# Tuning a nanobody against Salmonella TolA

The target was the cell envelope integrity protein TolA from Salmonella enterica: MMMAGLKIFRLMPFFLFLLAGSSSAAGDEANETDIINYTKVLKITIKNTGGSVFNAYKGKSCVLKMHIARDGSLLGFSTESGTPDLCNKLSDVMHNIKKLPAPPSDAIYDKFRDTHLSFTP

The binder began as this nanobody: QVQLQESGGGLVQAGGSLRLSCAASGFTVSTDLMGWYRQAPGKEREFVAWIFPSGSTVYADSVKGRFTISRDNAKNTVYLQMNSLKPEDTAVYYCARLDSRSDGGPAYWGQGTQVTVSS

Here is the predicted structure of the unmutated complex.
Amino acid sequence: MMMAGLKIFRLMPFFLFLLAGSSSAAGDEANETDIINYTKVLKITIKNTGGSVFNAYKGKSCVLKMHIARDGSLLGFSTESGTPDLCNKLSDVMHNIKKLPAPPSDAIYDKFRDTHLSFTP
Amino acid sequence: QVQLQESGGGLVQAGGSLRLSCAASGFTVSTDLMGWYRQAPGKEREFVAWIFPSGSTVYADSVKGRFTISRDNAKNTVYLQMNSLKPEDTAVYYCARLDSRSDGGPAYWGQGTQVTVSS
Repeated sequence: MMMAGLKIFRLMPFFLFLLAGSSSAAGDEANETDIINYTKVLKITIKNTGGSVFNAYKGKSCVLKMHIARDGSLLGFSTESGTPDLCNKLSDVMHNIKKLPAPPSDAIYDKFRDTHLSFTP
Repeated sequence: QVQLQESGGGLVQAGGSLRLSCAASGFTVSTDLMGWYRQAPGKEREFVAWIFPSGSTVYADSVKGRFTISRDNAKNTVYLQMNSLKPEDTAVYYCARLDSRSDGGPAYWGQGTQVTVSS
């Protein structure tokens, strides 16, 4: 009875040792500062691509959904809510974007691969 | 007060190299998003490279593999090493800083440094 429980526990220490040796914290968790900064990079890139197109919409907002590849390729987008005229202009600008600046790490990619962005010119 | 001073621009032949510097004062470069933009005559200012506070870097496709952004925290300076230069790299290069406190707020820009690549 006790020997069977010890046998199972001996196999469990192998798994615990592997788990305890994990250095995947850097790969599993995105740095909070990098999340904030990559959001800024995305917003500035879109704003600069549109240039003067957005001048009439200062103070307005549009929620943009994006699908981004690891290399920064824009796989898809849609406008979900906000000022209709701004969202239409934002959609026109997004059609001209093939690539965004790539996520700086795998952790940032995992966070942003399917993301919503509140765009306020 | 925040100041960004670019230097290291000039005239170079295609295939050559330049190293741009952005000396910063009024803040610590390691705590903020720092980068380089460029503007060719008659064109919009375009992204070149970013360096994140973590040290991670991001490049425009047109410069990836040829340009390297870095920083020296002891000198409070950001660099852009530009190798294998092409005539299409001709532009005024601006150092940029994003304030860590504002989402999408004003970028701080230097005065710019001219880079001219001749064929």

The site comprised a helical face of TolA, from Asp34 to Asn48, and neighbouring loops, notably the proline-rich stretch from Lys99 to Ser105. The helix offered hydrophobic Val41 and Ile44 alongside positively charged Lys40, Lys43 and Lys47. The nanobody's CDR2 loop spanned the helix and the prolines, CDR1 and CDR3 met the helix, and the framework added contacts of its own. Numbering here is sequential along each chain and follows no antibody scheme.

All structures, and every verdict on binding, were computed rather than measured. Each trial mutated the best nanobody so far, which we will call the reference.

## Trial 1: G104D

G104D, in CDR3, ranked far better than the starting design. The glycine had only grazed target Lys40, whereas the aspartate formed a salt bridge with target Lys43. A negative charge probably suited this lysine-rich face. The mutant became the reference.

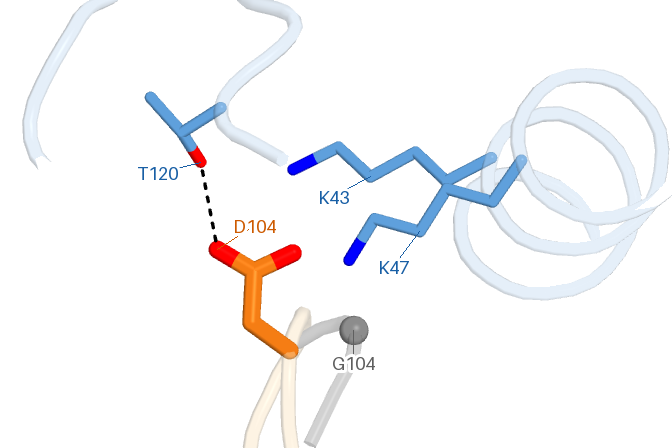
G104D near target Lys43 and Lys47, with the old side chain gray, the new one orange and target residues blue. In every panel, a dashed line is a polar contact in that particular model; the text counts only contacts that most of the models share.

## Trial 2: L33I+F52Y+L98D

L33I+F52Y+L98D, one mutation in each CDR, ranked far worse. In the reference, Leu33 lay against target Asn37 and Val41, Phe52 spanned the helix and target Pro104, and Leu98 met target Lys40 and Ile44. The mutant could not be placed reliably on TolA, so no single mutation could be blamed.

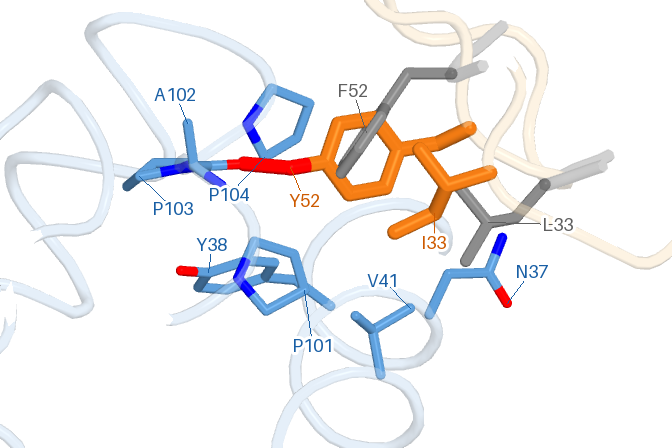
F52Y and L33I beside target Asn37, Tyr38, Val41 and Pro104.

## Trial 3: V58Y

V58Y, in CDR2, was expected to hurt binding greatly. The valine had nestled against target Pro101, Ala102 and Pro104, and with tyrosine no dependable complex emerged. The ring was plausibly too bulky for that spot.

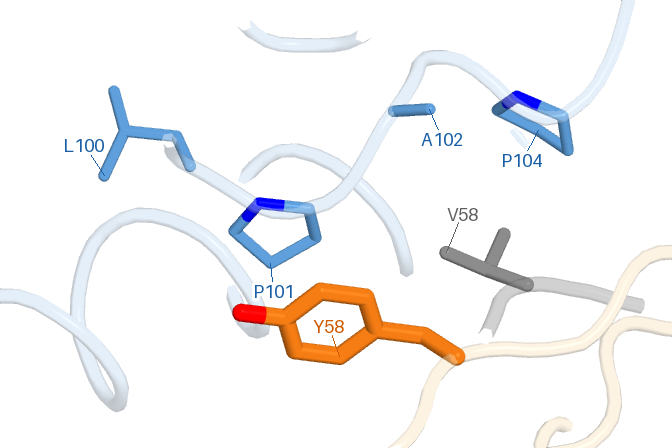
V58Y beside target Pro101, Ala102 and Pro104.

## Trial 4: F52I+V58A+R101Q

F52I+V58A+R101Q ranked far below the reference, and its binding mode was uncertain. It shrank both Phe52 and Val58, which had shared target Pro104, while Arg101 in CDR3 had merely brushed target Lys40. Lost CDR2 packing was a reasonable but unproven explanation.

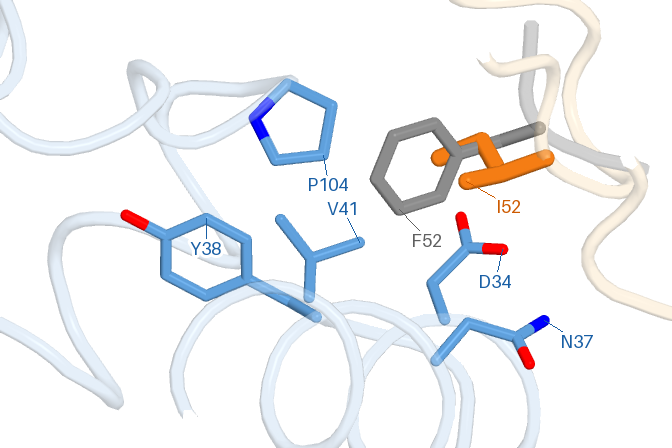
F52I among target Asp34, Asn37, Tyr38 and Pro104.

## Trial 5: L33D

With L33D in CDR1, the design ranked far worse. The aspartate hydrogen-bonded to target Asn37 but gave up leucine's contact with target Val41. New framework contacts along the helix did not compensate, perhaps because placing a charge beside a hydrophobic patch was costly.

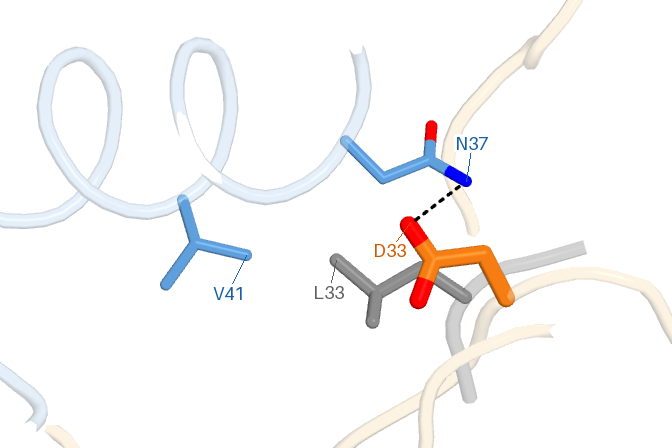
L33D beside target Asn37 and Val41.

## Trial 6: S56R+V58I+S100T

S56R+V58I+S100T was expected to help, and all three mutations entered the reference. In CDR2, Arg56 turned serine's faint contacts into a salt bridge with target Asp34 and packing against target Pro104 and Ser105. Ile58 kept valine's partners, and Thr100 in CDR3 lost a backbone hydrogen bond to target Lys40. Nearby, Phe52 gained target Val41. This trial alone could not apportion the credit.

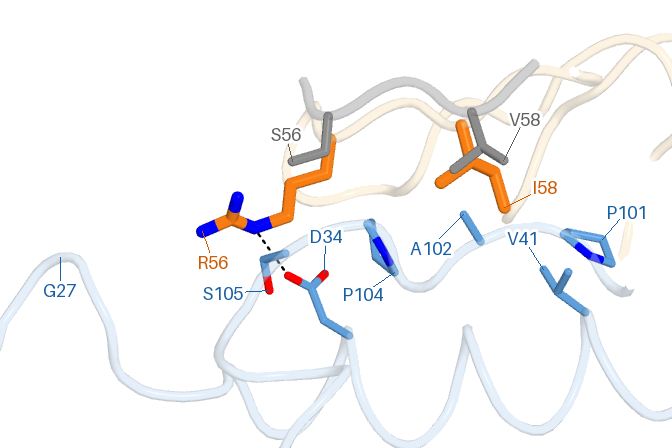
V58I and S56R with target Asp34, Val41, Pro104 and Ser105.

## Trial 7: R56G

R56G ranked about level with the reference, which kept its arginine. The salt bridge to target Asp34 vanished and some hydrophobic contacts lapsed, while binder Asp103 and Asp104 picked up target Lys47. Either the bridge was worth little, or the new contacts offset its loss.

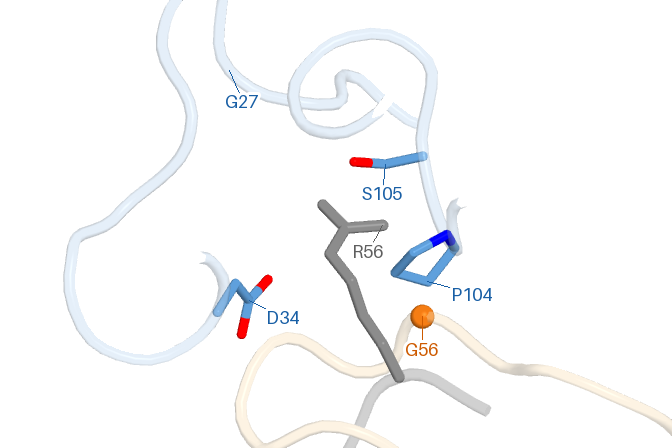
R56G near target Asp34, Pro104 and Ser105.

## Trial 8: I58Y

I58Y ranked far worse. Isoleucine had fitted against target Pro101, Ala102 and Pro104, and tyrosine again left the nanobody without a trustworthy placement. That reinforced the suspicion of limited room.

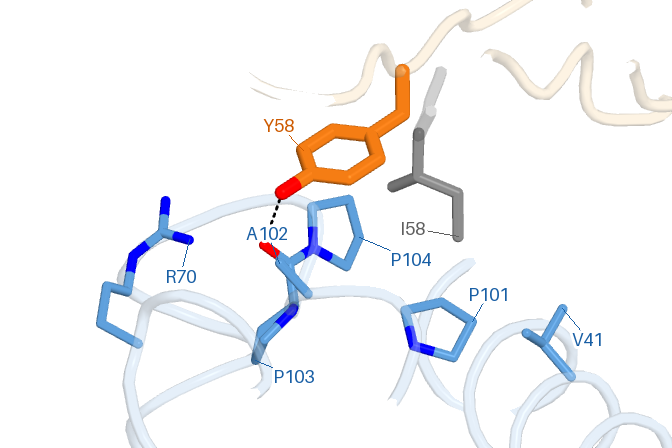
I58Y beside target Val41 and Pro101 through Pro104.

## Trial 9: D99L

D99L, in CDR3, was expected to hurt. Both side chains made only marginal contact with target Lys40, so the contacts did not explain the decline. Losing a negative charge near the target's lysines may have mattered.

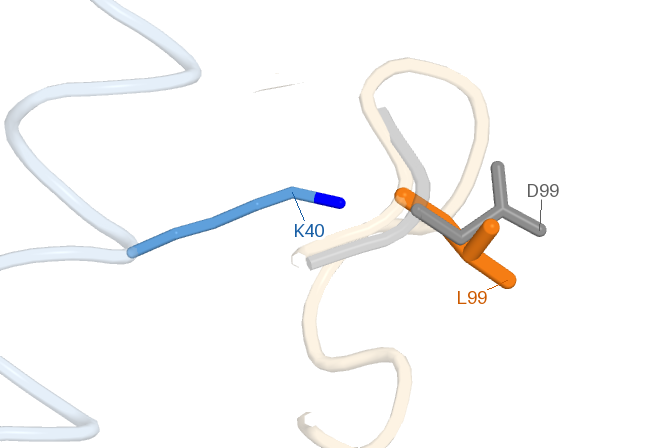
D99L near target Lys40.

## Trial 10: F52T+R56P+I58L

The CDR2 combination F52T+R56P+I58L fell far down the ranking and gave no credible complex. It removed the ring that linked the target's helix and loop, erased the salt bridge to target Asp34, and reshaped the side chain facing the prolines. Any of these could have contributed.

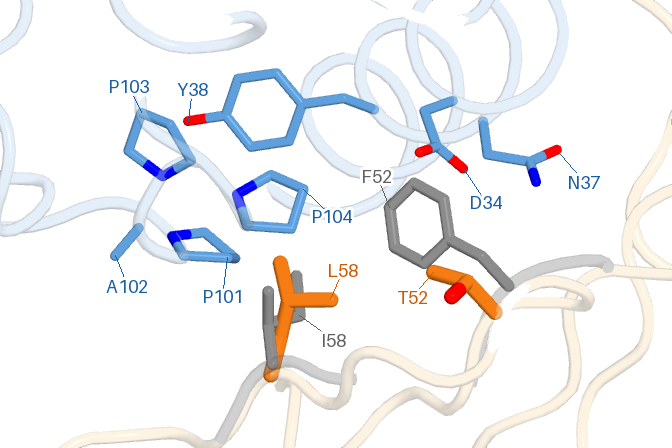
I58L and F52T with target Asn37, Tyr38, Pro101 and Pro104.

## Trial 11: I58L+D99V+D103W

I58L+D99V+D103W also ranked far worse, with its placement unresolved. Besides altering position 58, it removed CDR3 aspartates that had lightly touched target Lys40 and, for Asp103, target Lys43. The effects of shape and charge could not be separated.

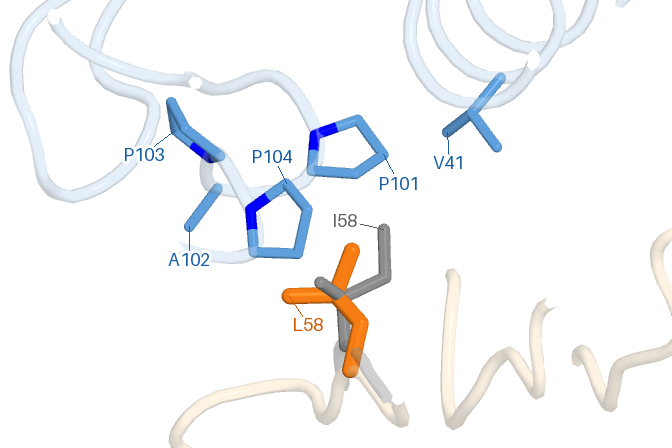
I58L beside target Val41 and Pro101 through Pro104.

## Trial 12: I58V

I58V, a return to the starting residue, was expected to hurt substantially. Valine still reached target Pro101, Ala102 and Pro104, but binder Phe52 lost target Val41. Isoleucine's extra carbon may have tightened the whole cluster, which suggested that V58I had contributed to the gain in trial 6.

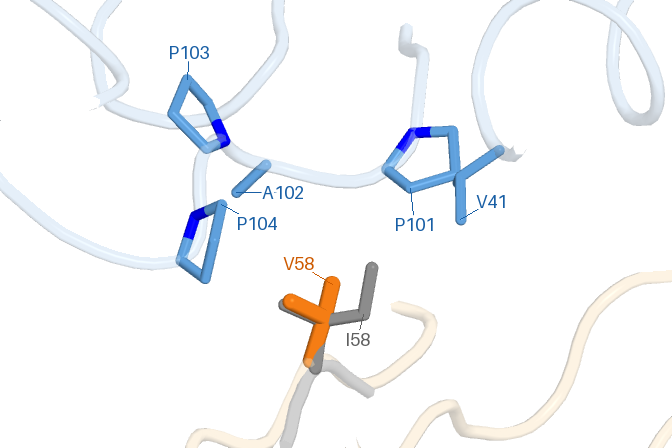
I58V with target Val41, Pro101, Ala102 and Pro104.

## Trial 13: I58T+L98Y+S102G

I58T+L98Y+S102G ranked worse. Thr58 traded hydrophobic packing for a hydrogen bond to the backbone of target Ala102. In CDR3, Tyr98 retained target Lys40 and Ile44, while Gly102 lost serine's backbone hydrogen bond to that lysine. The trade at 58 was only one possible cause.

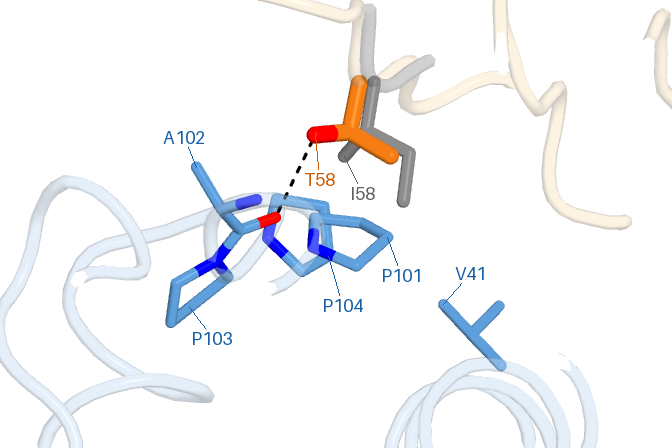
I58T near target Pro101, Ala102 and Pro104.

## Trial 14: I58F

A far worse ranking followed I58F. Isoleucine's fit against the target's proline-rich loop gave way to an unreliable model. Because phenylalanine lacks tyrosine's hydroxyl, the bulky ring itself looked like the shared problem.

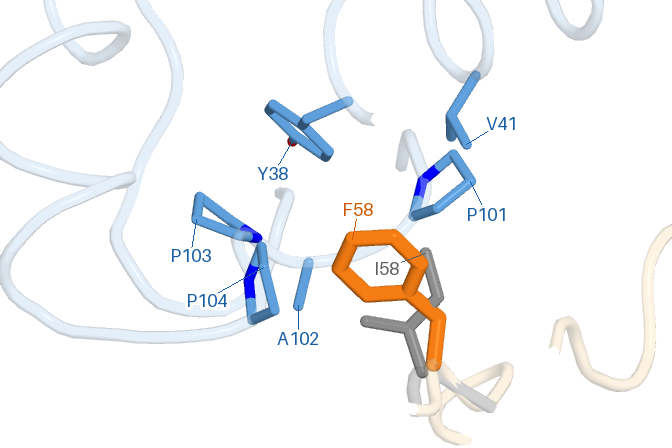
I58F among target Tyr38, Val41, Pro101 and Pro104.

## Trial 15: L98A

L98A, in CDR3, was expected to help greatly and was carried into the reference. Leucine had rested on target Lys40 and Ile44, which alanine scarcely reached. However, binder Trp50 now met target Ile44, and framework Arg45 hydrogen-bonded to target Asn48. Trimming the side chain apparently let other parts of the nanobody settle onto the helix.

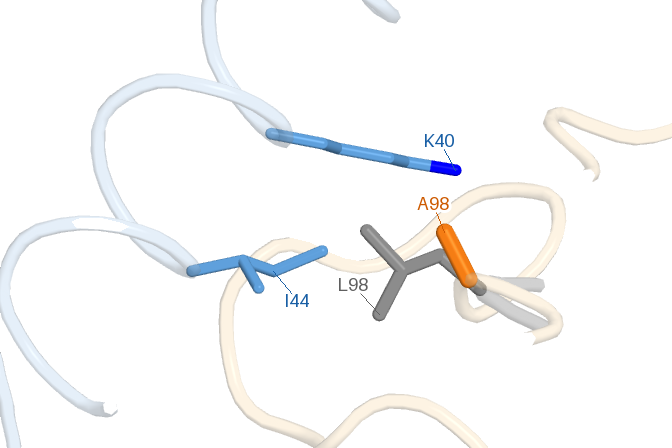
L98A beside target Lys40 and Ile44.

## Trial 16: S54E+I58V+D103W

S54E+I58V+D103W ranked far worse than the new reference and yielded no convincing arrangement. Ser54 in CDR2 had hydrogen-bonded to target Asp34, Ile58 had contacted target Val41 and Pro104, and Asp103 had by now paired with target Lys43. Glutamate may have repelled target Asp34, though I58V had already been costly alone.

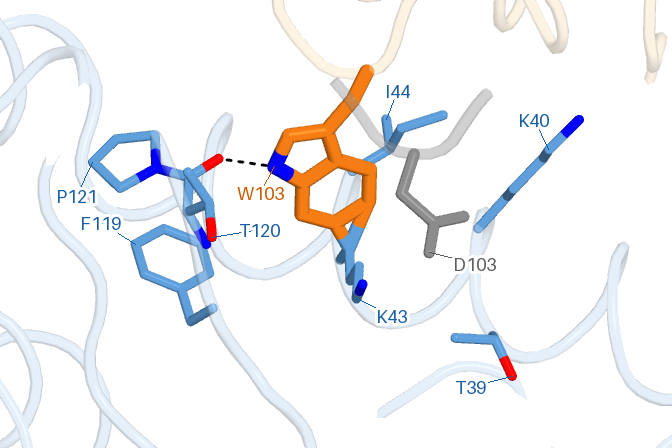
D103W near target Lys40, Lys43 and Ile44.

## Trial 17: W50M+R101I+D103A

W50M+R101I+D103A was expected to hurt badly. In CDR2, Trp50 had covered target Val41 and Ile44, but methionine only skimmed the valine. Ala103 lost the salt bridge to target Lys43, and Arg45 let go of target Asn48. Ile101 gained target Ile44 and Lys47, and Asp99 bridged to target Lys40, but these gains seemed insufficient.

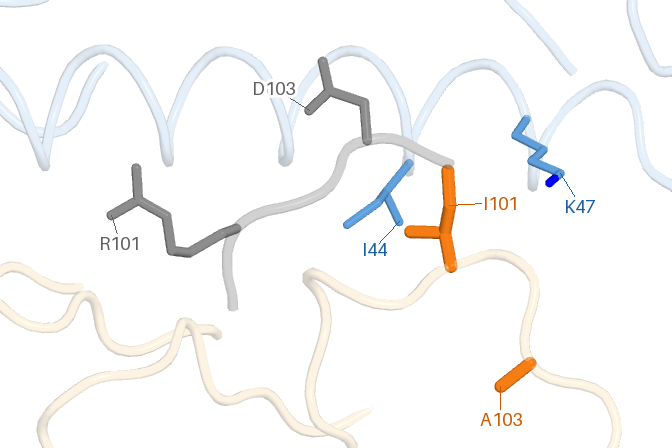
D103A and R101I near target Ile44 and Lys47, with the old binder laid onto the new pose.

## Trial 18: R56S+A98L+D104G

R56S+A98L+D104G restored three starting residues and ranked far worse. Ser56 replaced salt bridges to target Asp28 and Asp34 with a hydrogen bond to the latter. Position 104 only grazed target Lys47 either way. With Leu98 back, the Arg45 and Trp50 contacts gained in trial 15 disappeared, consistent with leucine obstructing them, although its share of the loss was not isolated.

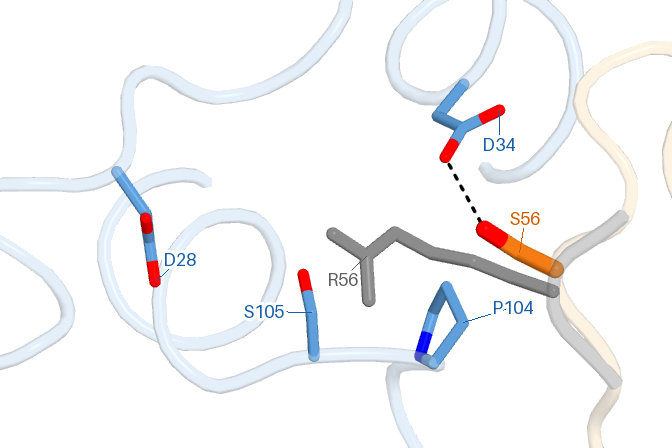
R56S with target Asp28, Asp34, Pro104 and Ser105.

## S56R+V58I+L98A+S100T+G104D

The best design overall came from trial 15. It carried these five mutations, ranked far better than the start and had a confidently predicted interface.

Its sequence was: QVQLQESGGGLVQAGGSLRLSCAASGFTVSTDLMGWYRQAPGKEREFVAWIFPSGRTIYADSVKGRFTISRDNAKNTVYLQMNSLKPEDTAVYYCARADTRSDDGPAYWGQGTQVTVSS

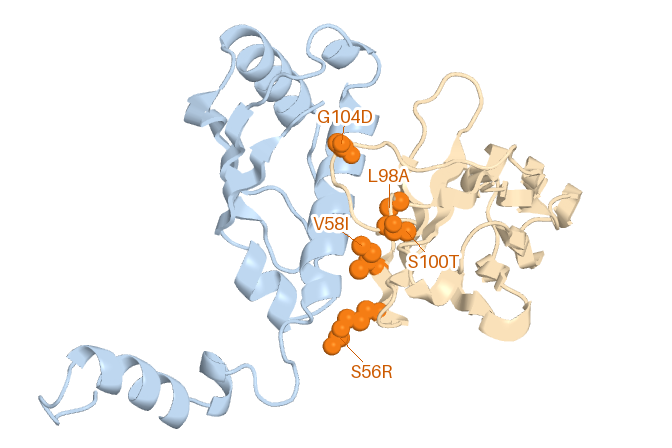
The final complex, with TolA pale blue, the nanobody pale orange and side chains that differ from the start as orange spheres.

So what did this target want? The predictions favored a hydrophobic centre, with binder Leu33, Trp50, Phe52 and Ile58 gathered around target Val41 and extending to target Ile44 and Pro104. The clearest preference was for isoleucine at 58, where valine appeared too small and aromatic rings too large. The case for Trp50 and Phe52 was less direct, since they changed only in combinations. At 98, alanine was favored over leucine, probably because it left room for other contacts.

Around that centre, the predictions favored acidic CDR3 residues facing the target's lysines. Single mutations supported Asp99 and Asp104, although Asp103 held the salt bridge to target Lys43 in the final model. Ser54 and Arg56 complemented target Asp34, but glycine served about as well at 56. The changes to avoid, on these predictions, were a ring or a smaller side chain at 58, aspartate at 33, a return to leucine at 98, and stripping negative charge from CDR3.